Designing a helical minibinder against archease

A phenylalanine stands out among the acidic side chains of one helix in bacterial archease, the target of this design. The starting binder was a 64-residue minibinder with two helices. Every structure and every change in binding described here was computed, and none was measured.

Target sequence: MCSSDYYSLFEHTADIGVEVKGKTLEEAIERLLLAFYDLNVSLDNVEERMDRVIKGEGETLQDSLVYLLEEALFLFDTEGFVGKHVDVKVEGNTINATVRGELFNPQKHEPKFEIKAITYHQMVIKETDEGFLIRVVFDV

Starting binder: VNEEKLERLIELFEKYRELYLKLREKYKEFRHKDPEIAKIYRELLRRVREIMRKIRKEYYREAA

Backbone model:
Amino acid sequence: MCSSDYYSLFEHTADIGVEVKGKTLEEAIERLLLAFYDLNVSLDNVEERMDRVIKGEGETLQDSLVYLLEEALFLFDTEGFVGKHVDVKVEGNTINATVRGELFNPQKHEPKFEIKAITYHQMVIKETDEGFLIRVVFDV
Amino acid sequence: VNEEKLERLIELFEKYRELYLKLREKYKEFRHKDPEIAKIYRELLRRVREIMRKIRKEYYREAA
Repeated sequence: MCSSDYYSLFEHTADIGVEVKGKTLEEAIERLLLAFYDLNVSLDNVEERMDRVIKGEGETLQDSLVYLLEEALFLFDTEGFVGKHVDVKVEGNTINATVRGELFNPQKHEPKFEIKAITYHQMVIKETDEGFLIRVVFDV
Repeated sequence: VNEEKLERLIELFEKYRELYLKLREKYKEFRHKDPEIAKIYRELLRRVREIMRKIRKEYYREAA
């Protein structure tokens, strides 16, 4: 039948979808950013020793959220910053986050997943009767 | 612990970090001007991040 029957291709990329809810858009984004950190590193032993301010400025709220998460990914990858507490302020489509945490220490912290990218795949940001719901798919 | 290897890993990481910063500035420049060019820079950033992660993992393993 087929001369290439001795091997097959498989899809080995895994995606993680995160859904969060909040009473406000700001609370939902706070929870999403915190989930991003908790997926990378167990937050159990992370302390609030320093802060970082990150911003997402897009033409749409979806773009701003992606840019915000890309800033968080940047700081995690370049210096190992892990957030434990997040305060978000939204002004129009601009998202500002003040994140308190510390730098990753392999003697103290437990790594989990390796988030490679933020995606627009199946992204949802919507107002509900109970507040806001956000869904984001991470490429891991 | 091989201190020379640790120093080489630090130097290599910093070279890729510098590349990452240059690509990031290009990405920010184009994300409002040309989405197709911005996509190229986003993919390059993703690849450089993967390299930086591998270097960091090797550093931690060697320093343990």

Each variant carried one or two swaps in the binder and was compared with the template, the best design up to that point.

In the R17K and L21I variant, predicted recognition of the target was better. The starting binder had no reliable placement, whereas now, on its first helix, K17 lay against the target's T78 and I21 against its F74. Branched, nonpolar isoleucine plausibly suited the aromatic ring, though neither swap could be credited alone. This variant became the template.

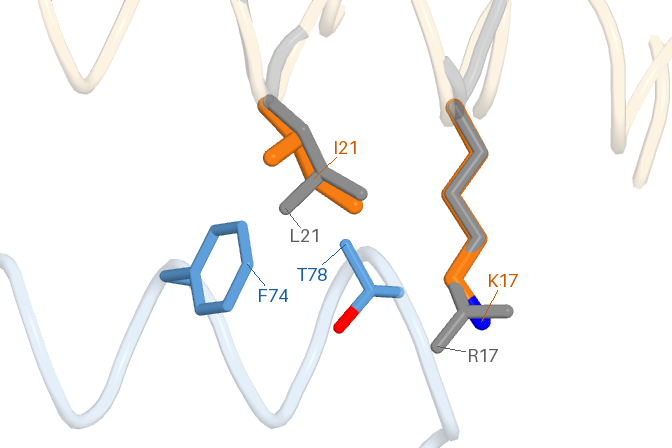
R17K and L21I near target F74 and T78, with old side chains gray, new ones orange and target residues blue. Dashes in these pictures mark polar contacts in a single prediction; the discussion ignores those that don't recur across predictions.

Set against the template, E50G was predicted to be about equivalent. On the second helix, E50 had only grazed the target's K116, and glycine made no lasting contact, so little seemed to be at stake. The template was kept.

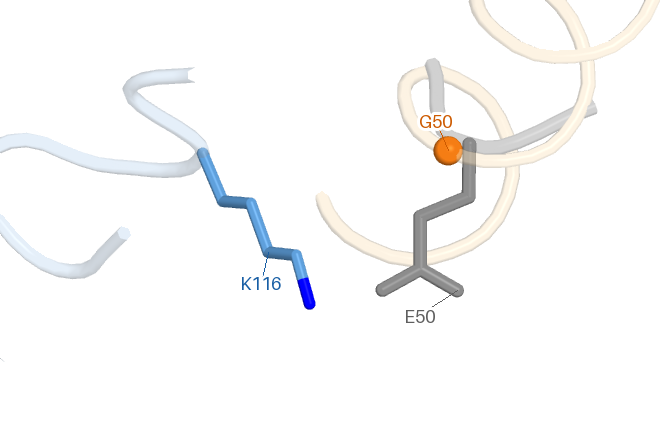
E50G near target K116.

With K17R and Y60V in place, the binder underperformed the template in the model. R17 still touched the target's T78 and added a hydrogen bond to its backbone. Late in the second helix, Y60 had covered the target's F104 and P106, but valine reached only P106. Lost aromatic contact was one possible cause, and both swaps were dropped.

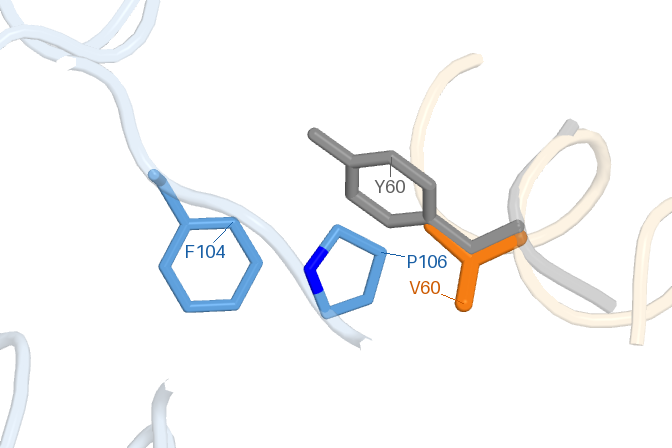
Y60V near target F104 and P106.

The predicted effect of K17F with M52I was much weaker binding. Binder residues K17 and M52 had both rested on the target's T78, and the variant could no longer be placed reliably. Flexible chains may have fitted there better than a ring and a branched chain, but the two effects could not be separated.

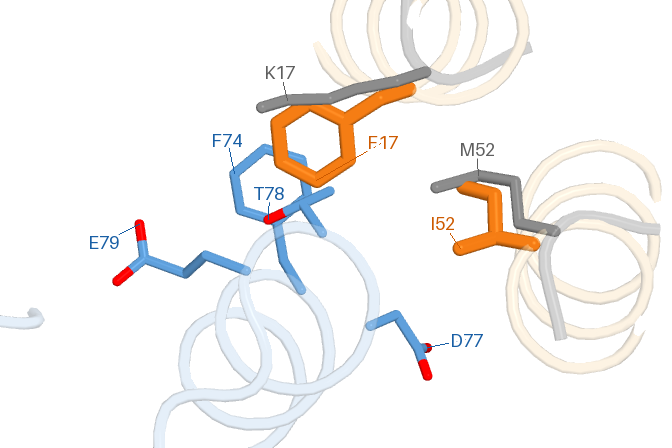
K17F and M52I, laid onto the earlier design's pose, near target F74, D77, T78 and E79.

According to the model, R31F likely diminished binding greatly. R31, late in the first helix, had leaned on the target's Y67, and with phenylalanine no dependable pose emerged. A positive charge presumably suited this acidic surface better than a nonpolar ring, and arginine stayed.

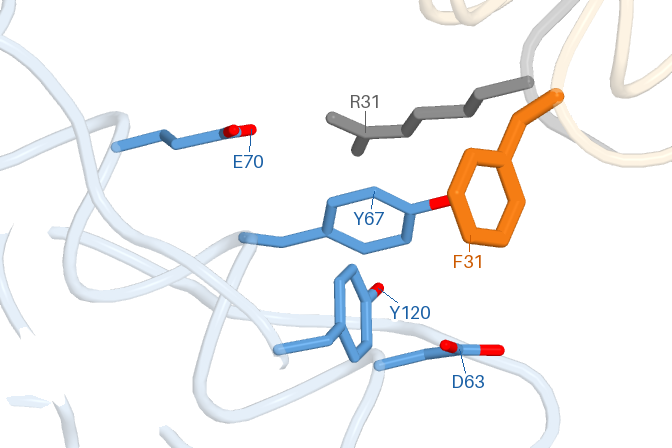
R31F near target D63, Y67, E70 and Y120.

R24Y, when placed in the template, appeared highly favorable to predicted binding. R24, on the first helix, had formed a salt bridge with the target's E71 and touched its F74. Tyrosine lay against both and hydrogen-bonded to the side chain and backbone of E71, while binder R31 gained a salt bridge to target E70. A ring bearing a hydroxyl seemed to serve the aromatic and acidic neighbors at once. This became the new template.

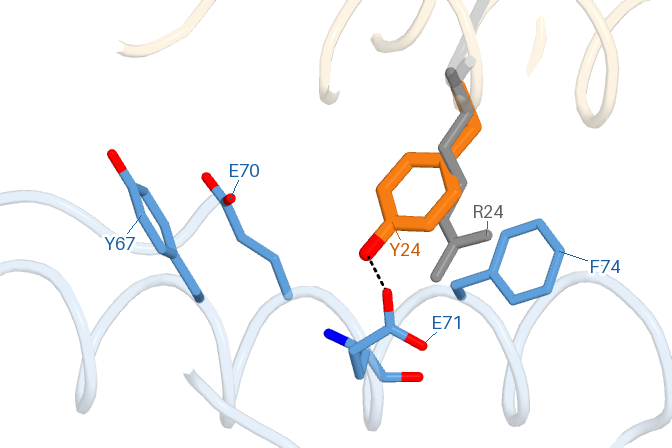
R24Y near target Y67, E70, E71 and F74.

In the I21T and R53K variant, predicted recognition was essentially intact. T21 still met the target's F74. On the second helix, R53 had made a salt bridge to target D77 and a hydrogen bond to the I115 backbone, whereas lysine merely touched E114. Binder R46 and K57 also lost salt bridges, but binder Y20 gained a hydrogen bond to D77, perhaps in partial compensation. Neither swap was retained.

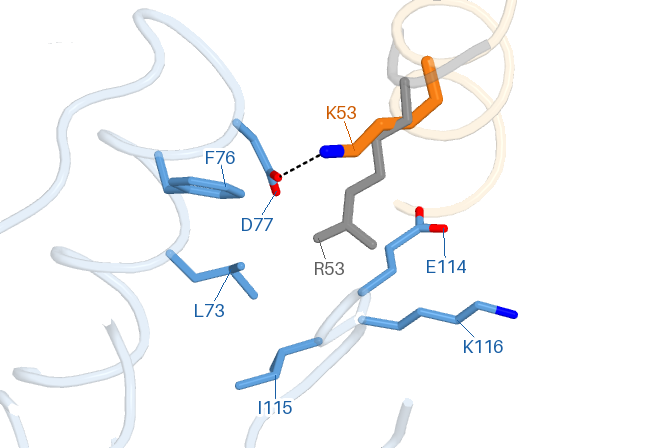
R53K near target L73, D77, E114 and I115.

Y16H and the template were computed to be roughly equal. Neither residue at this first-helix position made steady contact with the target, which probably explained the indifference. Tyrosine remained.

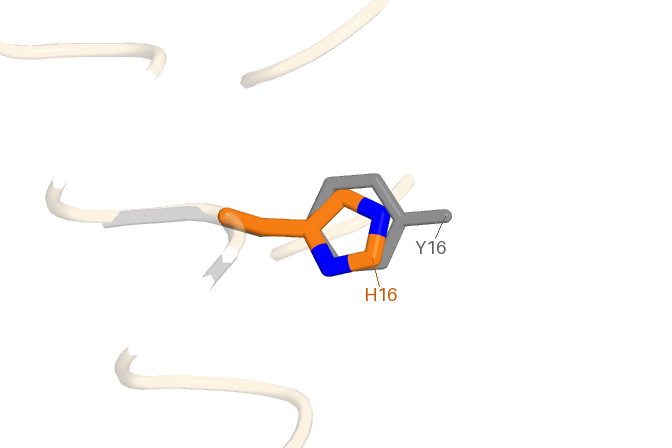
Y16H, with no target residue close enough to be drawn.

With R46Q in place, the binder about matched the template in the prediction. R46, on the second helix, had paired with the target's D139, while glutamine only brushed its K116 and A117. That salt bridge was apparently dispensable, but the swap offered no advantage and was left out.

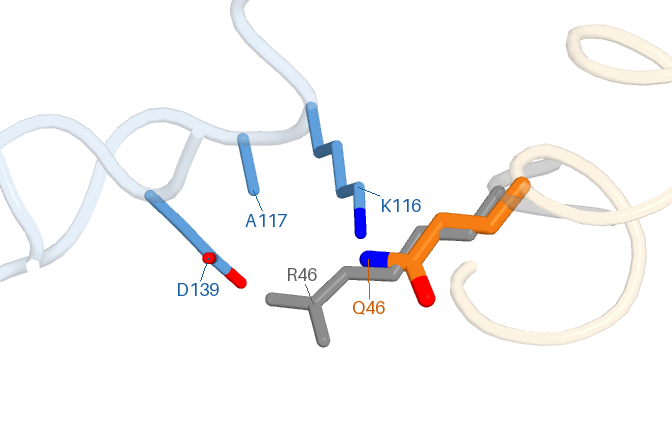
R46Q near target K116, A117 and D139.

The expected effect of R49K with R56L, both on the second helix, was neither stronger nor weaker binding. K49 preserved the salt bridge to target D77 and the hydrogen bond to the K116 backbone, trading contact with L73 for a bond to the I115 backbone. Leucine gave up the bonds from R56 to the target's F76 and D77 backbone. New hydrogen bonds from binder Y20 and Y24 may have offset this and other losses. The template stood.

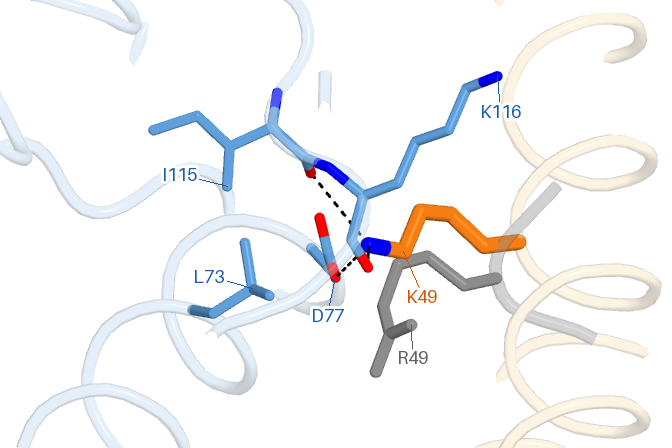
R49K near target L73, D77, I115 and K116.

The model suggested that R31K with A64E likely diminished binding. Lysine kept contact with the target's Y67 but lacked arginine's salt bridge to E70, and binder M52 left target T78. Position 64, at the binder's tail, made no steady contact either way. The lost bridge was a plausible cause, although added negative charge could also have counted. Both swaps were discarded.

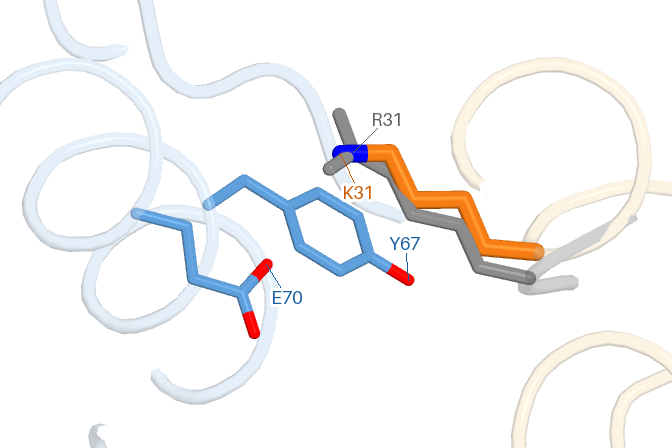
R31K near target Y67 and E70.

F13L with R42I seemed highly unfavorable to binding in the model. F13, on the first helix, had lightly touched the target's D77 and T78, and leucine lost that touch. R42, on the second, had formed a salt bridge with target E70 and a hydrogen bond to the I118 backbone, neither possible for an isoleucine side chain. Those polar losses may have mattered, but R42I was never tested alone. The pair was rejected.

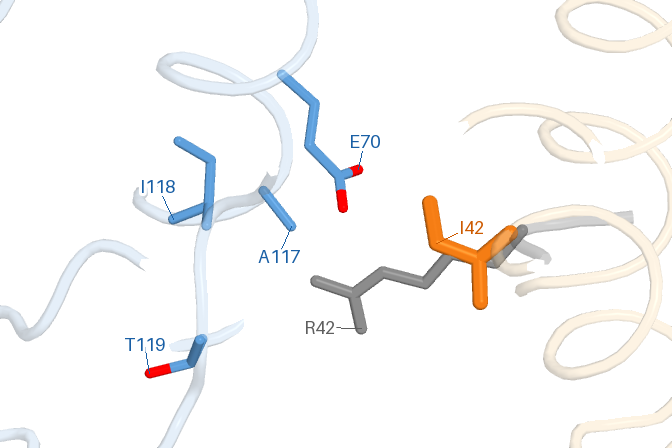
R42I near target E70, A117, I118 and T119.

In the H32E variant, predicted recognition of the target was better. H32, late in the first helix, had simply rested on the target's E59. Glutamate kept that contact, reached target Y67, and hydrogen-bonded to Y67 and the E59 backbone. These bonds apparently outweighed the like charges of target E59 and D63 nearby. The variant became the template.

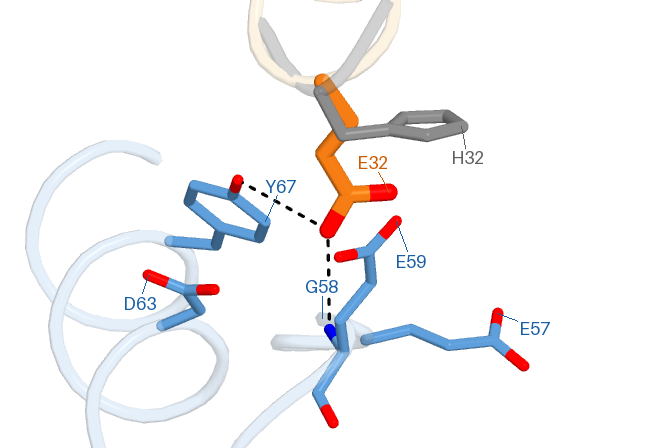
H32E near target E59, D63 and Y67.

Relative to the template, F13Y was predicted to bind more weakly. Tyrosine replaced phenylalanine's light contact with a hydrogen bond to the target's D77 backbone, but binder M52 lost its contact with target T78. The hydroxyl may have disturbed the local fit, and phenylalanine was kept.

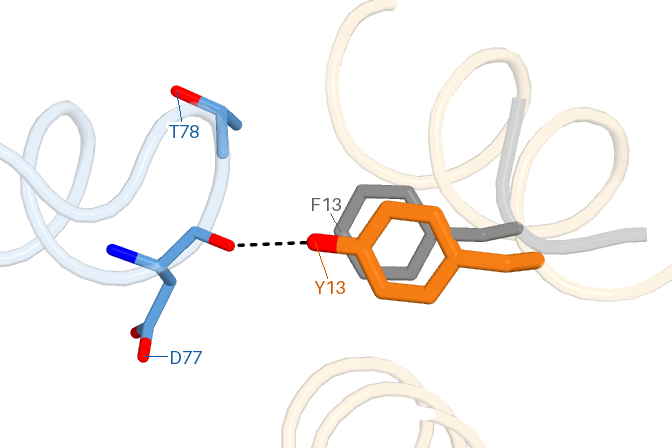
F13Y near target D77 and T78.

With E14D and K17R in place, the binder underperformed the template in the calculation. Position 14, on the first helix, made no steady target contact with either residue. R17 again bonded to the backbone of target T78, while binder M52 lost contact with that threonine. Arginine had now appeared here in two variants predicted to be weaker, which suggested, without proving, a preference for lysine. Neither swap was adopted.

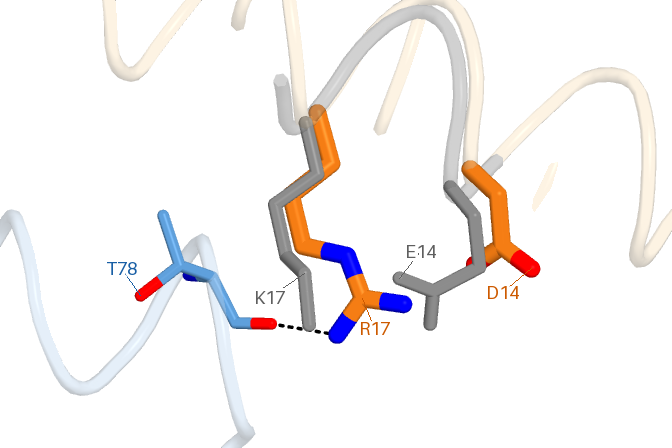
K17R and E14D, with target T78.

The computed effect of K57V was weaker binding. K57, on the second helix, had formed a salt bridge with the target's E114, and valine made no lasting contact. That bridge had vanished from earlier variants without net cost, so lysine's overall charge or greater helix propensity may also have mattered. Lysine stayed.

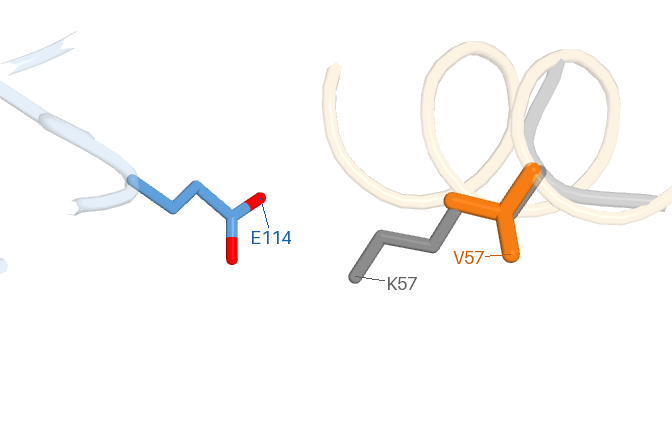
K57V near target E114.

From what the model showed, F13I with R49V likely diminished binding sharply. I13 made no steady target contact. V49 still touched the target's D77 but lost the salt bridge to it and the hydrogen bond to the K116 backbone. Since K49 had kept both in a tolerated variant, charge at 49 probably mattered, although losing the ring at 13 may have contributed. The template was unchanged.

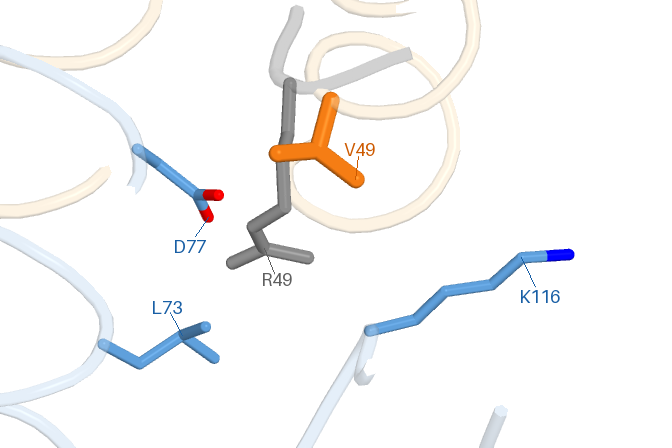
R49V near target L73, D77 and K116.

The best design overall carried R17K, L21I, R24Y and H32E. It had a confidently modelled interface and was predicted to bind far better than the starting binder.

Final binder: VNEEKLERLIELFEKYKELYIKLYEKYKEFREKDPEIAKIYRELLRRVREIMRKIRKEYYREAA

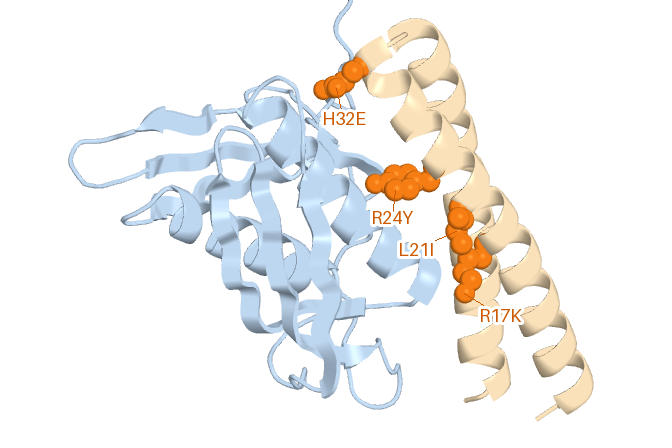
The final complex, with the target pale blue, the binder pale orange and side chains that differ from the start as orange spheres.

The predictions favored a binder that covered the target's F74 with Y20, I21 and especially Y24, whose hydroxyl could also engage target E71. They favored positive side chains facing the target's acids: K28 at E71, R31 at E70, R49 and R53 at D77, and K57 at E114, with R42 possibly helping. Lysine appeared acceptable at 49 and 53. At the edges, the preferred binder residues were a hydrogen-bonding glutamate at 32 beside target E59 and Y67, F13 with flexible K17 and M52 around target T78, and aromatic Y60 over target F104 and P106, although the evidence for 17, 52 and 60 came only from paired swaps.

Binder positions 16, 46 and 50 tolerated the changes tried. The predictions argued against replacing F13 and against nonpolar residues at 31 or 57, and probably at 42 or 49. An added hydrogen bond was not sufficient for a predicted gain when neighboring contacts were lost.